An aspartate in a loop, just after a threonine and a glycine, marks one edge of this site on a cupin domain-containing protein from Bacillota. The binder is a nanobody (VHH). Every structure and binding outcome here comes from prediction, and none has been measured.

Target sequence: MENEVQIKNFYEVELEDLNNCHNGVGVLKHKELFSGEEFKSGLRFMNYTILPPGTTIGDHKHENDEEIYVVLEGKGIMHLDGNSFEVKSGSVIRNKPYGTHGLVNTGDSDMRVLVFEVAI

Starting nanobody: QVQLQESGGGLVQPGGSLTLSCAASGYIDENLAMGWFRQAPGKENEGVAAIYLGFGVTTYADSVKGRFTISRDNAKDTVYLRMNSLKPEDTAIYYCASGVFSLGREEGISYWGQGTQVTVSS

In silico complex, binder last:
Amino acid sequence: MENEVQIKNFYEVELEDLNNCHNGVGVLKHKELFSGEEFKSGLRFMNYTILPPGTTIGDHKHENDEEIYVVLEGKGIMHLDGNSFEVKSGSVIRNKPYGTHGLVNTGDSDMRVLVFEVAI
Amino acid sequence: QVQLQESGGGLVQPGGSLTLSCAASGYIDENLAMGWFRQAPGKENEGVAAIYLGFGVTTYADSVKGRFTISRDNAKDTVYLRMNSLKPEDTAIYYCASGVFSLGREEGISYWGQGTQVTVSS
């Protein structure tokens, strides 16, 4: 399959500014590593996102899909279906179909997350 | 264009309680954080408590956890810091702040109040 990129290193990609993600606060750094057009499965995207201190991914509701957050670095608070949980490096969060979630970096350094979503 | 006005400071005995208020005037982005920092004589600013207005999440410095509570008046742009079990170490000028920040990274603060003195006499 010519022109198919199968290997990426998110430390080496060019990140873009993402303002007020889901009506959240501040400017995130963000890259869609793989888009839904590239997947053969129900995967919709795989994104790498950096949240500077105090920034957020705003609270938002999902449809019939599942979304996984993997916290690679940093710490913060995940708002998940009306409840708040501390998250840190190594945390894995499953957002259920029709669930609501948001994330704030409450730490003193950048929070780095990998996010991917699968259609049902 | 935002002005933050603190009130509620004063002199209190060790073990006592005090509630600070921070009233905001002008235009405030409801998605920002609001919080409290303090500066004791001869010391650097220290983050005390913050509330992230978008989903009401609160954070606290370890030194005040369990003793202080930050809250917001849903009807007004006012944030409170209820301080219980006060200690001489809590003596400081307390500043209200608003912006994009964490308790350890204040660079994204856009607005500061003028400060209110809290003195805990031993």
């Amino acid at each position: 399959m010519e022109n198919e990129v199968q290997i990426k290193n998110f430390y080496e990609v060019e990140l873009e500014d993402l303002n007020n993600c889901h009506n959240g606060v501040g400017v995130l750094k963000h890259k869609e590593l793989f888009s839904g057009e590239e997947f053969k499965s129900g995967l919709r995207f795989m994104n790498y996102t950096i949240l500077p201190p105090g920034t957020t991914i705003g609270d938002h509701k999902h449809e019939n899909d599942e979304e996984i957050y993997v916290v690679l670095e940093g710490k913060g608070i995940m708002h998940l279906d009306g409840n708040s949980f501390e998250v840190k490096s190594g945390s894995v969060i499953r957002n259920k179909p029709y669930g609501t979630h948001g994330l704030v970096n409450t730490g003193d350094s950048d929070m780095r997350v990998l996010v991917f979503e699968v259609a049902i | 264009q935002v002005q933050l006005q603190e009130s509620g400071g004063g002199l209190v005995q060790p073990g006592g309680s005090l509630t600070l208020s921070c009233a905001a005037s002008g235009y405030i982005d409801e998605n920002l954080a609001m919080g409290w920092f303090r500066q004791a004589p001869g010391k650097e600013n220290e983050g005390v408590a913050a509330i992230y207005l978008g989903f009401g999440v609160t954070t606290y410095a370890d030194s005040v956890k369990g003793r202080f509570t930050i809250s917001r008046d849903n009807a007004k742009d006012t944030v409170y810091l209820r301080m219980n079990s006060l200690k001489p170490e809590d003596t400081a000028i307390y500043y209200c702040a608003s912006g994009v920040f964490s308790l350890g990274r204040e660079e994204g603060i856009s607005y500061w109040g003028q400060g209110t003195q809290v003195t805990v006499s031993s």

Numbering runs sequentially along each chain, without an antibody scheme. At the start, the binder's CDR3 lies along the target's T106, G107 and D108, CDR2 covers strand residues including I77, H79 and V104, and CDR1 meets N23 and V25. Each design is made from and compared with the reference, the best design so far, which is initially the starting nanobody.

## Design 1: L32I

The binder's L32, in CDR1, only grazes the target's V25. The predicted effect of L32I on binding is neutral, and the reference stays. Isoleucine makes the same glancing contact, so moving the branch point of this hydrophobic side chain probably matters little.

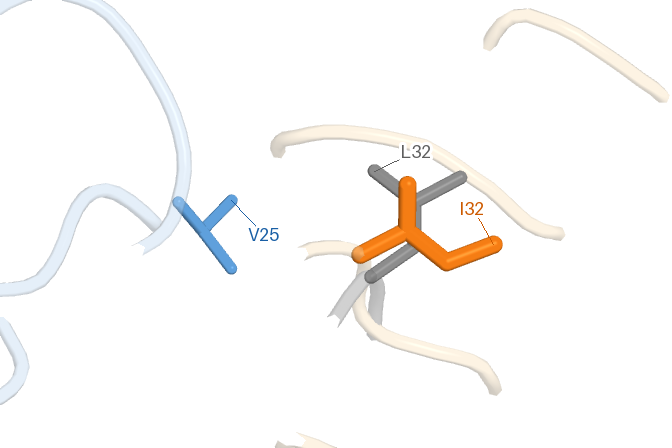
L32I beside the target's V25, with the old side chain in gray, the new one in orange and target residues in blue. Throughout, dashed lines are the polar contacts of just the one model drawn; the text goes by what most predictions agree on, which may be fewer bonds.

## Design 2: S102T

The binder's S102, in CDR3, rests against the target's T106 and hydrogen bonds to D108 and the G107 backbone. In the S102T variant, predicted recognition of the target is about equal to that of the reference, which is retained.

Threonine keeps the T106 contact and the G107 bond, loses the D108 bond and reaches the target's P53. The binder's F55 also picks up the target's G58. Keeping a hydroxyl close to the backbone may be what makes the exchange tolerable.

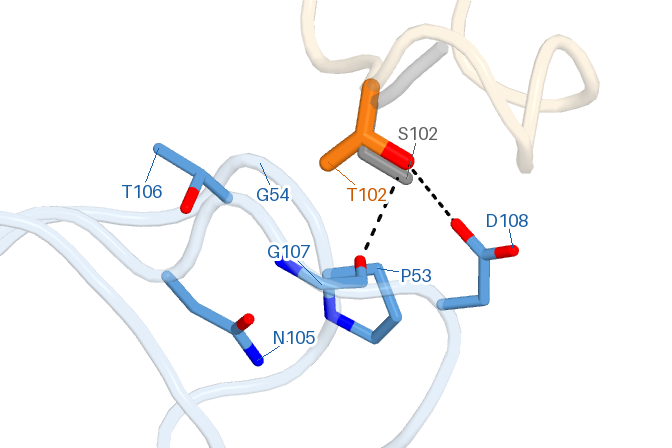
S102T among the target's P53, T106, G107 and D108.

## Design 3: Y52F and S102E

The binder's Y52, in CDR2, lies against the target's V104 and T106, while S102 bonds to G107 and D108. The Y52F/S102E variant is expected to show far weaker binding than the reference, and it is dropped.

The complex cannot be modelled with confidence. A longer, negative glutamate beside the target's D108 is a plausible problem, but the loss of the tyrosine hydroxyl could also contribute.

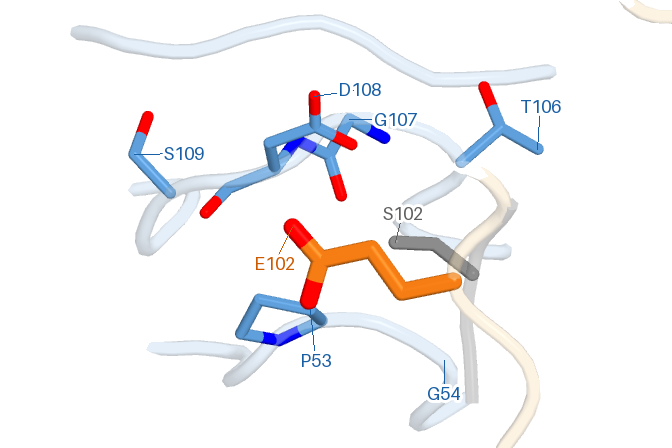
S102E, laid onto the earlier design's pose, near the target's P53, T106, G107 and D108.

## Design 4: N31G

The binder's N31, in CDR1, hydrogen bonds to the backbone of the target's N23 and sits against V25. N31G is predicted to be favorable for binding, and this design becomes the reference.

Glycine gives up the hydrogen bond and only brushes the target's V25 and T56, so the contacts do not explain the gain.

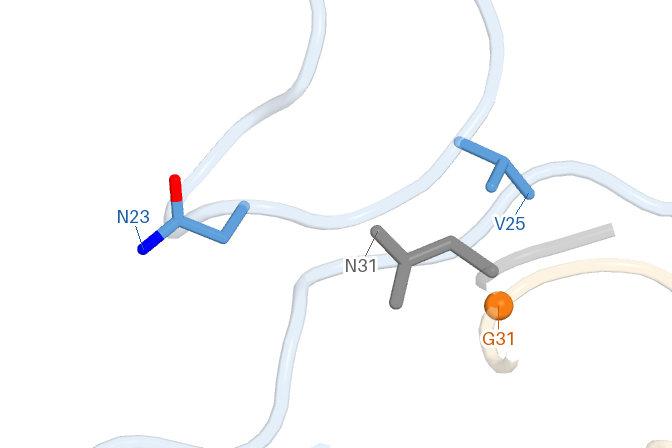
N31G next to the target's N23 and V25.

## Design 5: S102G

In the new reference, the binder's S102 still hydrogen bonds to the target's D108 and G107 backbone. In the S102G variant, modelled recognition of the target is poorer than in the reference, so serine stays.

Glycine merely skims the target's P53, G54, G107 and D108, and the binder's R105 loses its bond to the D108 backbone. The serine hydroxyl probably helps hold this stretch of CDR3 against the target loop.

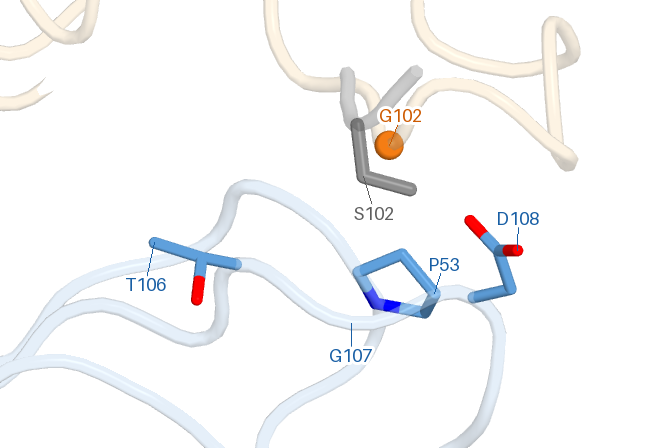
S102G with the target's P53, T106, G107 and D108.

## Design 6: S102T and G104R

The binder's S102 bonds to the target's G107 and D108, and its CDR3 neighbor G104 makes a backbone hydrogen bond to D108. The S102T/G104R variant is expected to bind more weakly than the reference and is set aside.

Threonine contacts the target's P53, T106 and G107 and keeps the G107 bond. Arginine leans on D108, but neither position now hydrogen bonds to it. Since S102T is neutral in design 2, suspicion falls on G104R, although the backgrounds differ.

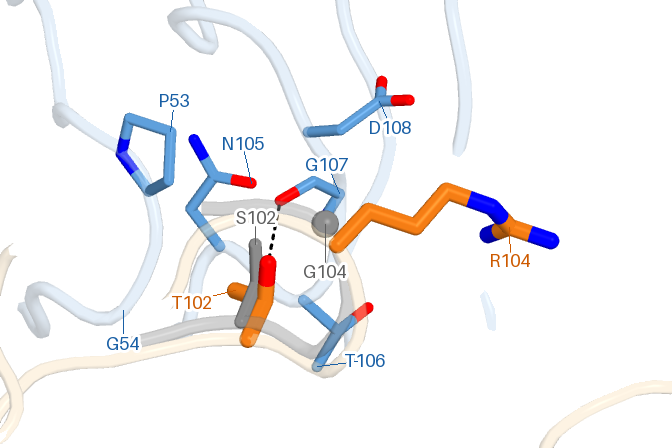
S102T and G104R along the target's P53, T106, G107 and D108.

## Design 7: G104R

Here only the binder's G104 changes, the residue whose backbone bonds to the target's D108. The predicted effect of G104R is strongly unfavorable, and the reference is unchanged.

No reliable binding pose emerges, despite the complementary charges. In this background, the close backbone approach to D108 may depend on glycine's small size or flexibility.

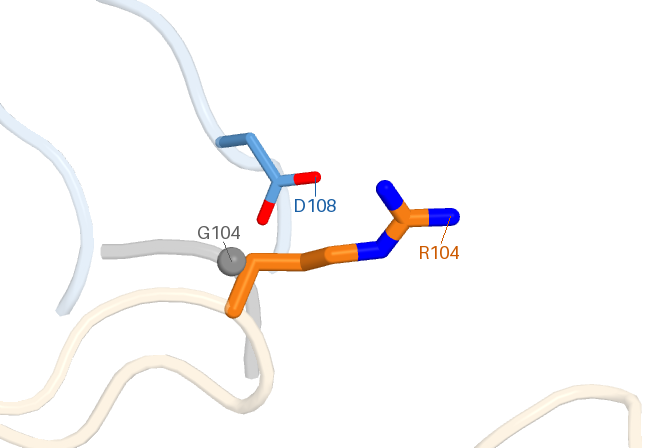
G104R beside the target's D108.

## Design 8: L53P

The binder's L53, in CDR2, has no consistent contact with the target. In the L53P variant, predicted recognition is improved over the reference, and this design takes its place, carrying N31G along.

The new proline sits against the target's V25, and the interface shifts around it. The binder's F55 gains a backbone hydrogen bond to the target's D59 and a contact with G82. The binder's Y52 trades the target's T106 for G54, while its L32 leaves V25 and its V100 leaves G54. Proline restricts the backbone, so it may hold CDR2 in a shape that suits this surface, besides adding a nonpolar contact.

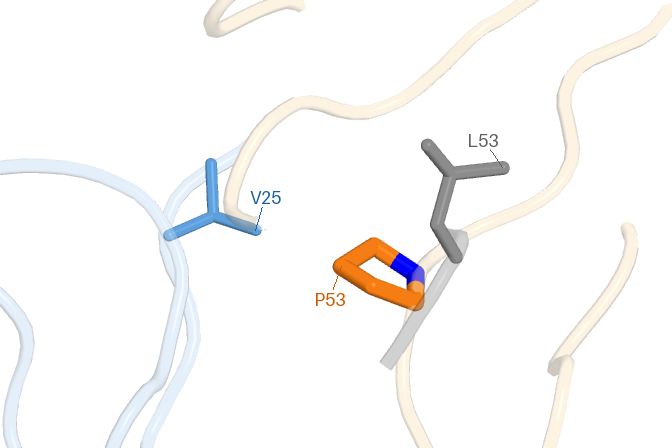
L53P near the target's V25, with the old binder laid onto the new pose.

## Design 9: G31N and R105V

The binder's G31 lightly touches the target's G24 and V25. Its R105, in CDR3, lies against the target's P53 and D108 and bonds to the D108 backbone. The G31N/R105V variant is predicted to show stronger binding than the reference. It becomes the new reference, keeping L53P and undoing N31G.

The restored asparagine grazes the target's N20, N23, G24, V25 and G26. Valine keeps the P53 and D108 contacts without the hydrogen bond. A compact nonpolar side chain may suit the target's proline ring, but neither substitution can be credited alone.

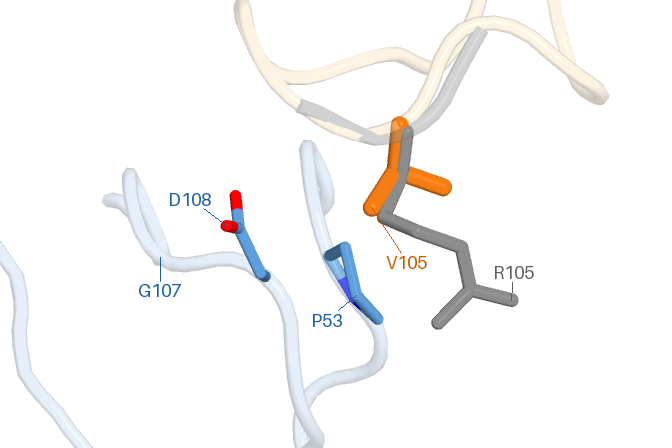
R105V against the target's P53, G107 and D108.

## Design 10: G104R

In the current reference, the binder's G104 makes only faint contact with the target's D108. G104R is predicted to have essentially no effect on binding this time, and it is not adopted.

Arginine rests on D108 and forms a salt bridge, with no net benefit. The contrast with design 7 may arise because glycine no longer has a backbone bond to lose.

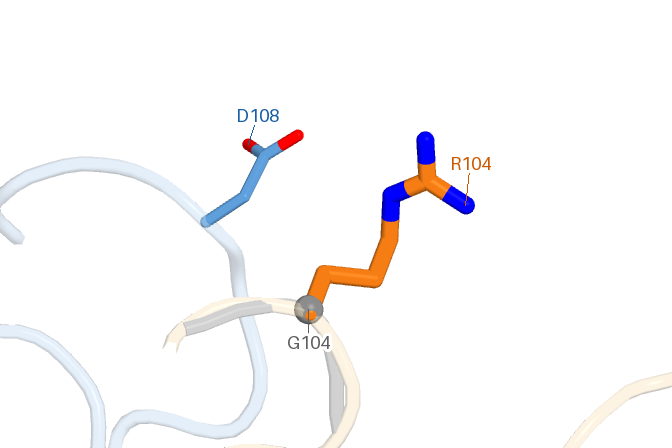
G104R with the target's D108.

## Design 11: S102K

The binder's S102 now contacts the target's T106 and bonds to the G107 backbone. In the S102K variant, computed recognition is far poorer than in the reference, which stands.

Lysine loses these interactions and settles against the target's P53, which the binder's V105 no longer touches. The binder's N31 gains contact with the target's N20 and N23, its Y52 moves from G54 to T56, and its V100 leaves G26. The long side chain seems to unseat CDR3, and its charge finds no salt bridge with D108.

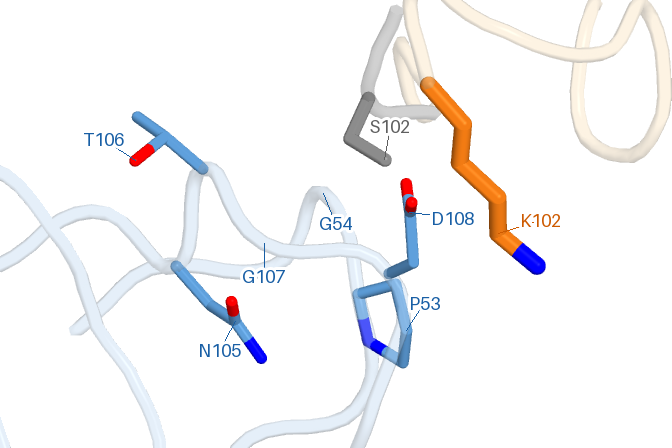
S102K among the target's P53, T106, G107 and D108.

## Design 12: Y52V and F55L

In CDR2, the binder's Y52 covers the target's G54 and V104, while F55 lies against H79 and G82 and bonds through its backbone to D59. The Y52V/F55L variant is expected to bind much more weakly than the reference and is discarded.

Its placement on the target is uncertain. Smaller aliphatic side chains probably cannot cover the surface that the aromatic rings do, though the share of each substitution is unknown.

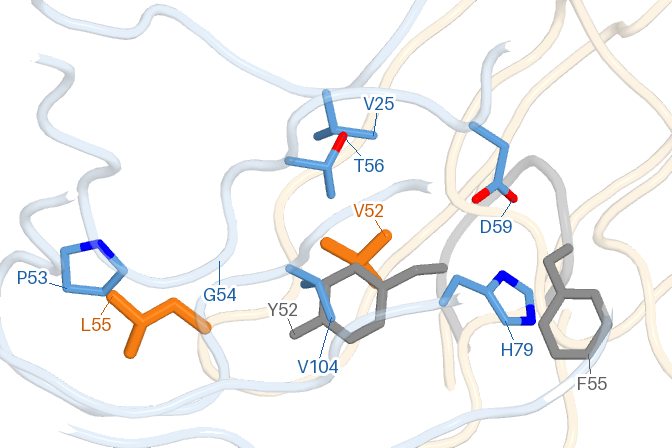
Y52V and F55L facing the target's G54, D59, H79 and V104.

## Design 13: F101N

The binder's F101, in CDR3, only skims the target's P53 and G54. The prediction for F101N is strongly unfavorable, so phenylalanine is kept.

The variant has no dependable modelled pose. Such light contacts do not account for this, and the ring may instead support the shape of CDR3.

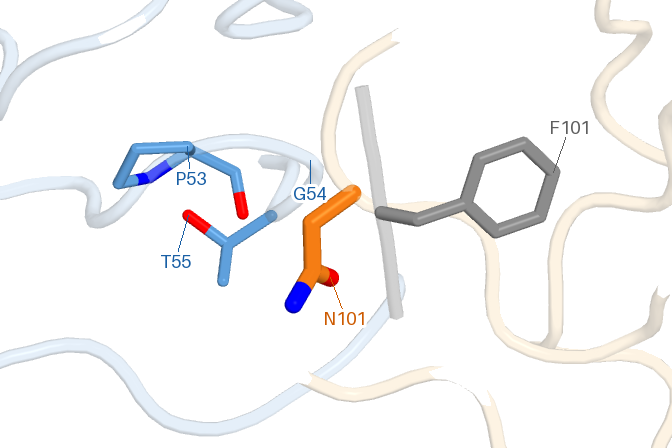
F101N, laid onto the earlier design's pose, near the target's P53, G54 and T55.

## Design 14: S102Y and S110D

The binder's S102 meets the target's T106 and G107 backbone, while S110, later in CDR3, has no steady contact. In the S102Y/S110D variant, predicted recognition is much poorer than in the reference, and neither substitution is kept.

Tyrosine lies across the target's P53, G107 and D108 without the G107 bond, and the aspartate stays clear of the target. The binder's V105 loses P53 and D108, while its N31 and Y52 shift as in design 11. That resemblance suggests bulk at position 102 is the problem, though S110D may contribute.

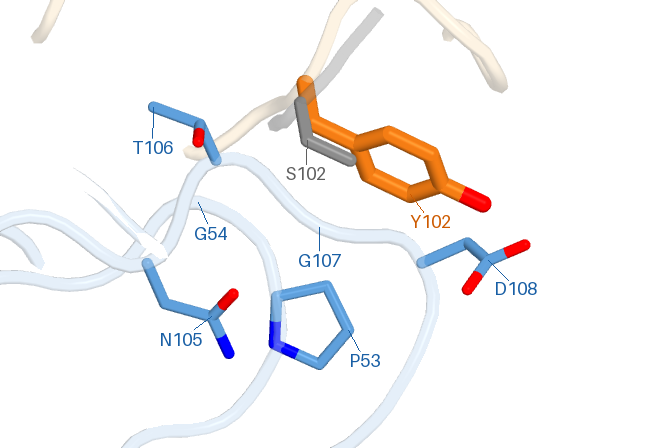
S102Y with the target's P53, T106, G107 and D108.

## Design 15: V105R and E106L

The binder's V105 sits against the target's P53 and D108, and the adjacent E106 makes no lasting contact. The V105R/E106L variant is expected to bind on par with the reference, which remains in place.

Arginine touches the same residues as valine, and leucine does not engage the target. Position 105 seems to accept either side chain, which cautions against attributing the gain in design 9 to valine.

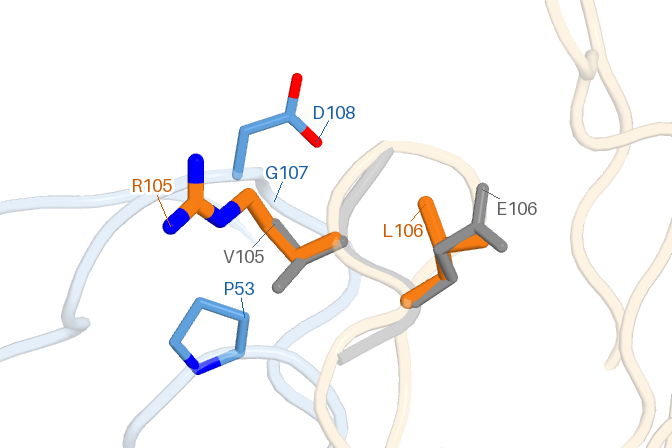
V105R and E106L by the target's P53, G107 and D108.

## The resulting nanobody

Design 9 is the best overall. It differs from the start by L53P and R105V, has a confidently modelled interface and is predicted to bind far better than the starting nanobody.

Final sequence: QVQLQESGGGLVQPGGSLTLSCAASGYIDENLAMGWFRQAPGKENEGVAAIYPGFGVTTYADSVKGRFTISRDNAKDTVYLRMNSLKPEDTAIYYCASGVFSLGVEEGISYWGQGTQVTVSS

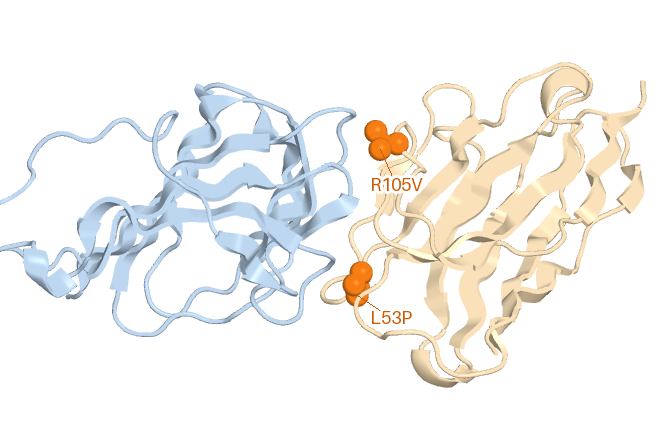
The whole final complex, with the target in pale blue, the binder in pale orange and the side chains that differ from the start as orange spheres.

## What the target wants

In CDR2, the predictions favor proline at binder position 53, against the target's V25, flanked by aromatic rings. The binder's Y52 covers the target's G54 and V104, and its F55 meets H79 and G82 with a backbone bond to D59. Shrinking the rings together is strongly disfavored. The binder's V57 (on the target's I77 and V104), T59 (on T106) and V100 (on V25, G26 and T55) also carry the interface, although alternatives are untested.

In CDR3, the predictions favor keeping F101 and placing a small hydroxyl side chain at position 102 to bond with the target's G107 backbone. Serine serves, as does threonine in the starting background, while glycine and every design with a long or bulky residue there fare worse. Valine or arginine can cover the target's P53 and D108 from position 105. Glycine is the safer choice at binder position 104, since arginine aimed at D108 brings no predicted gain at best and a large loss at worst.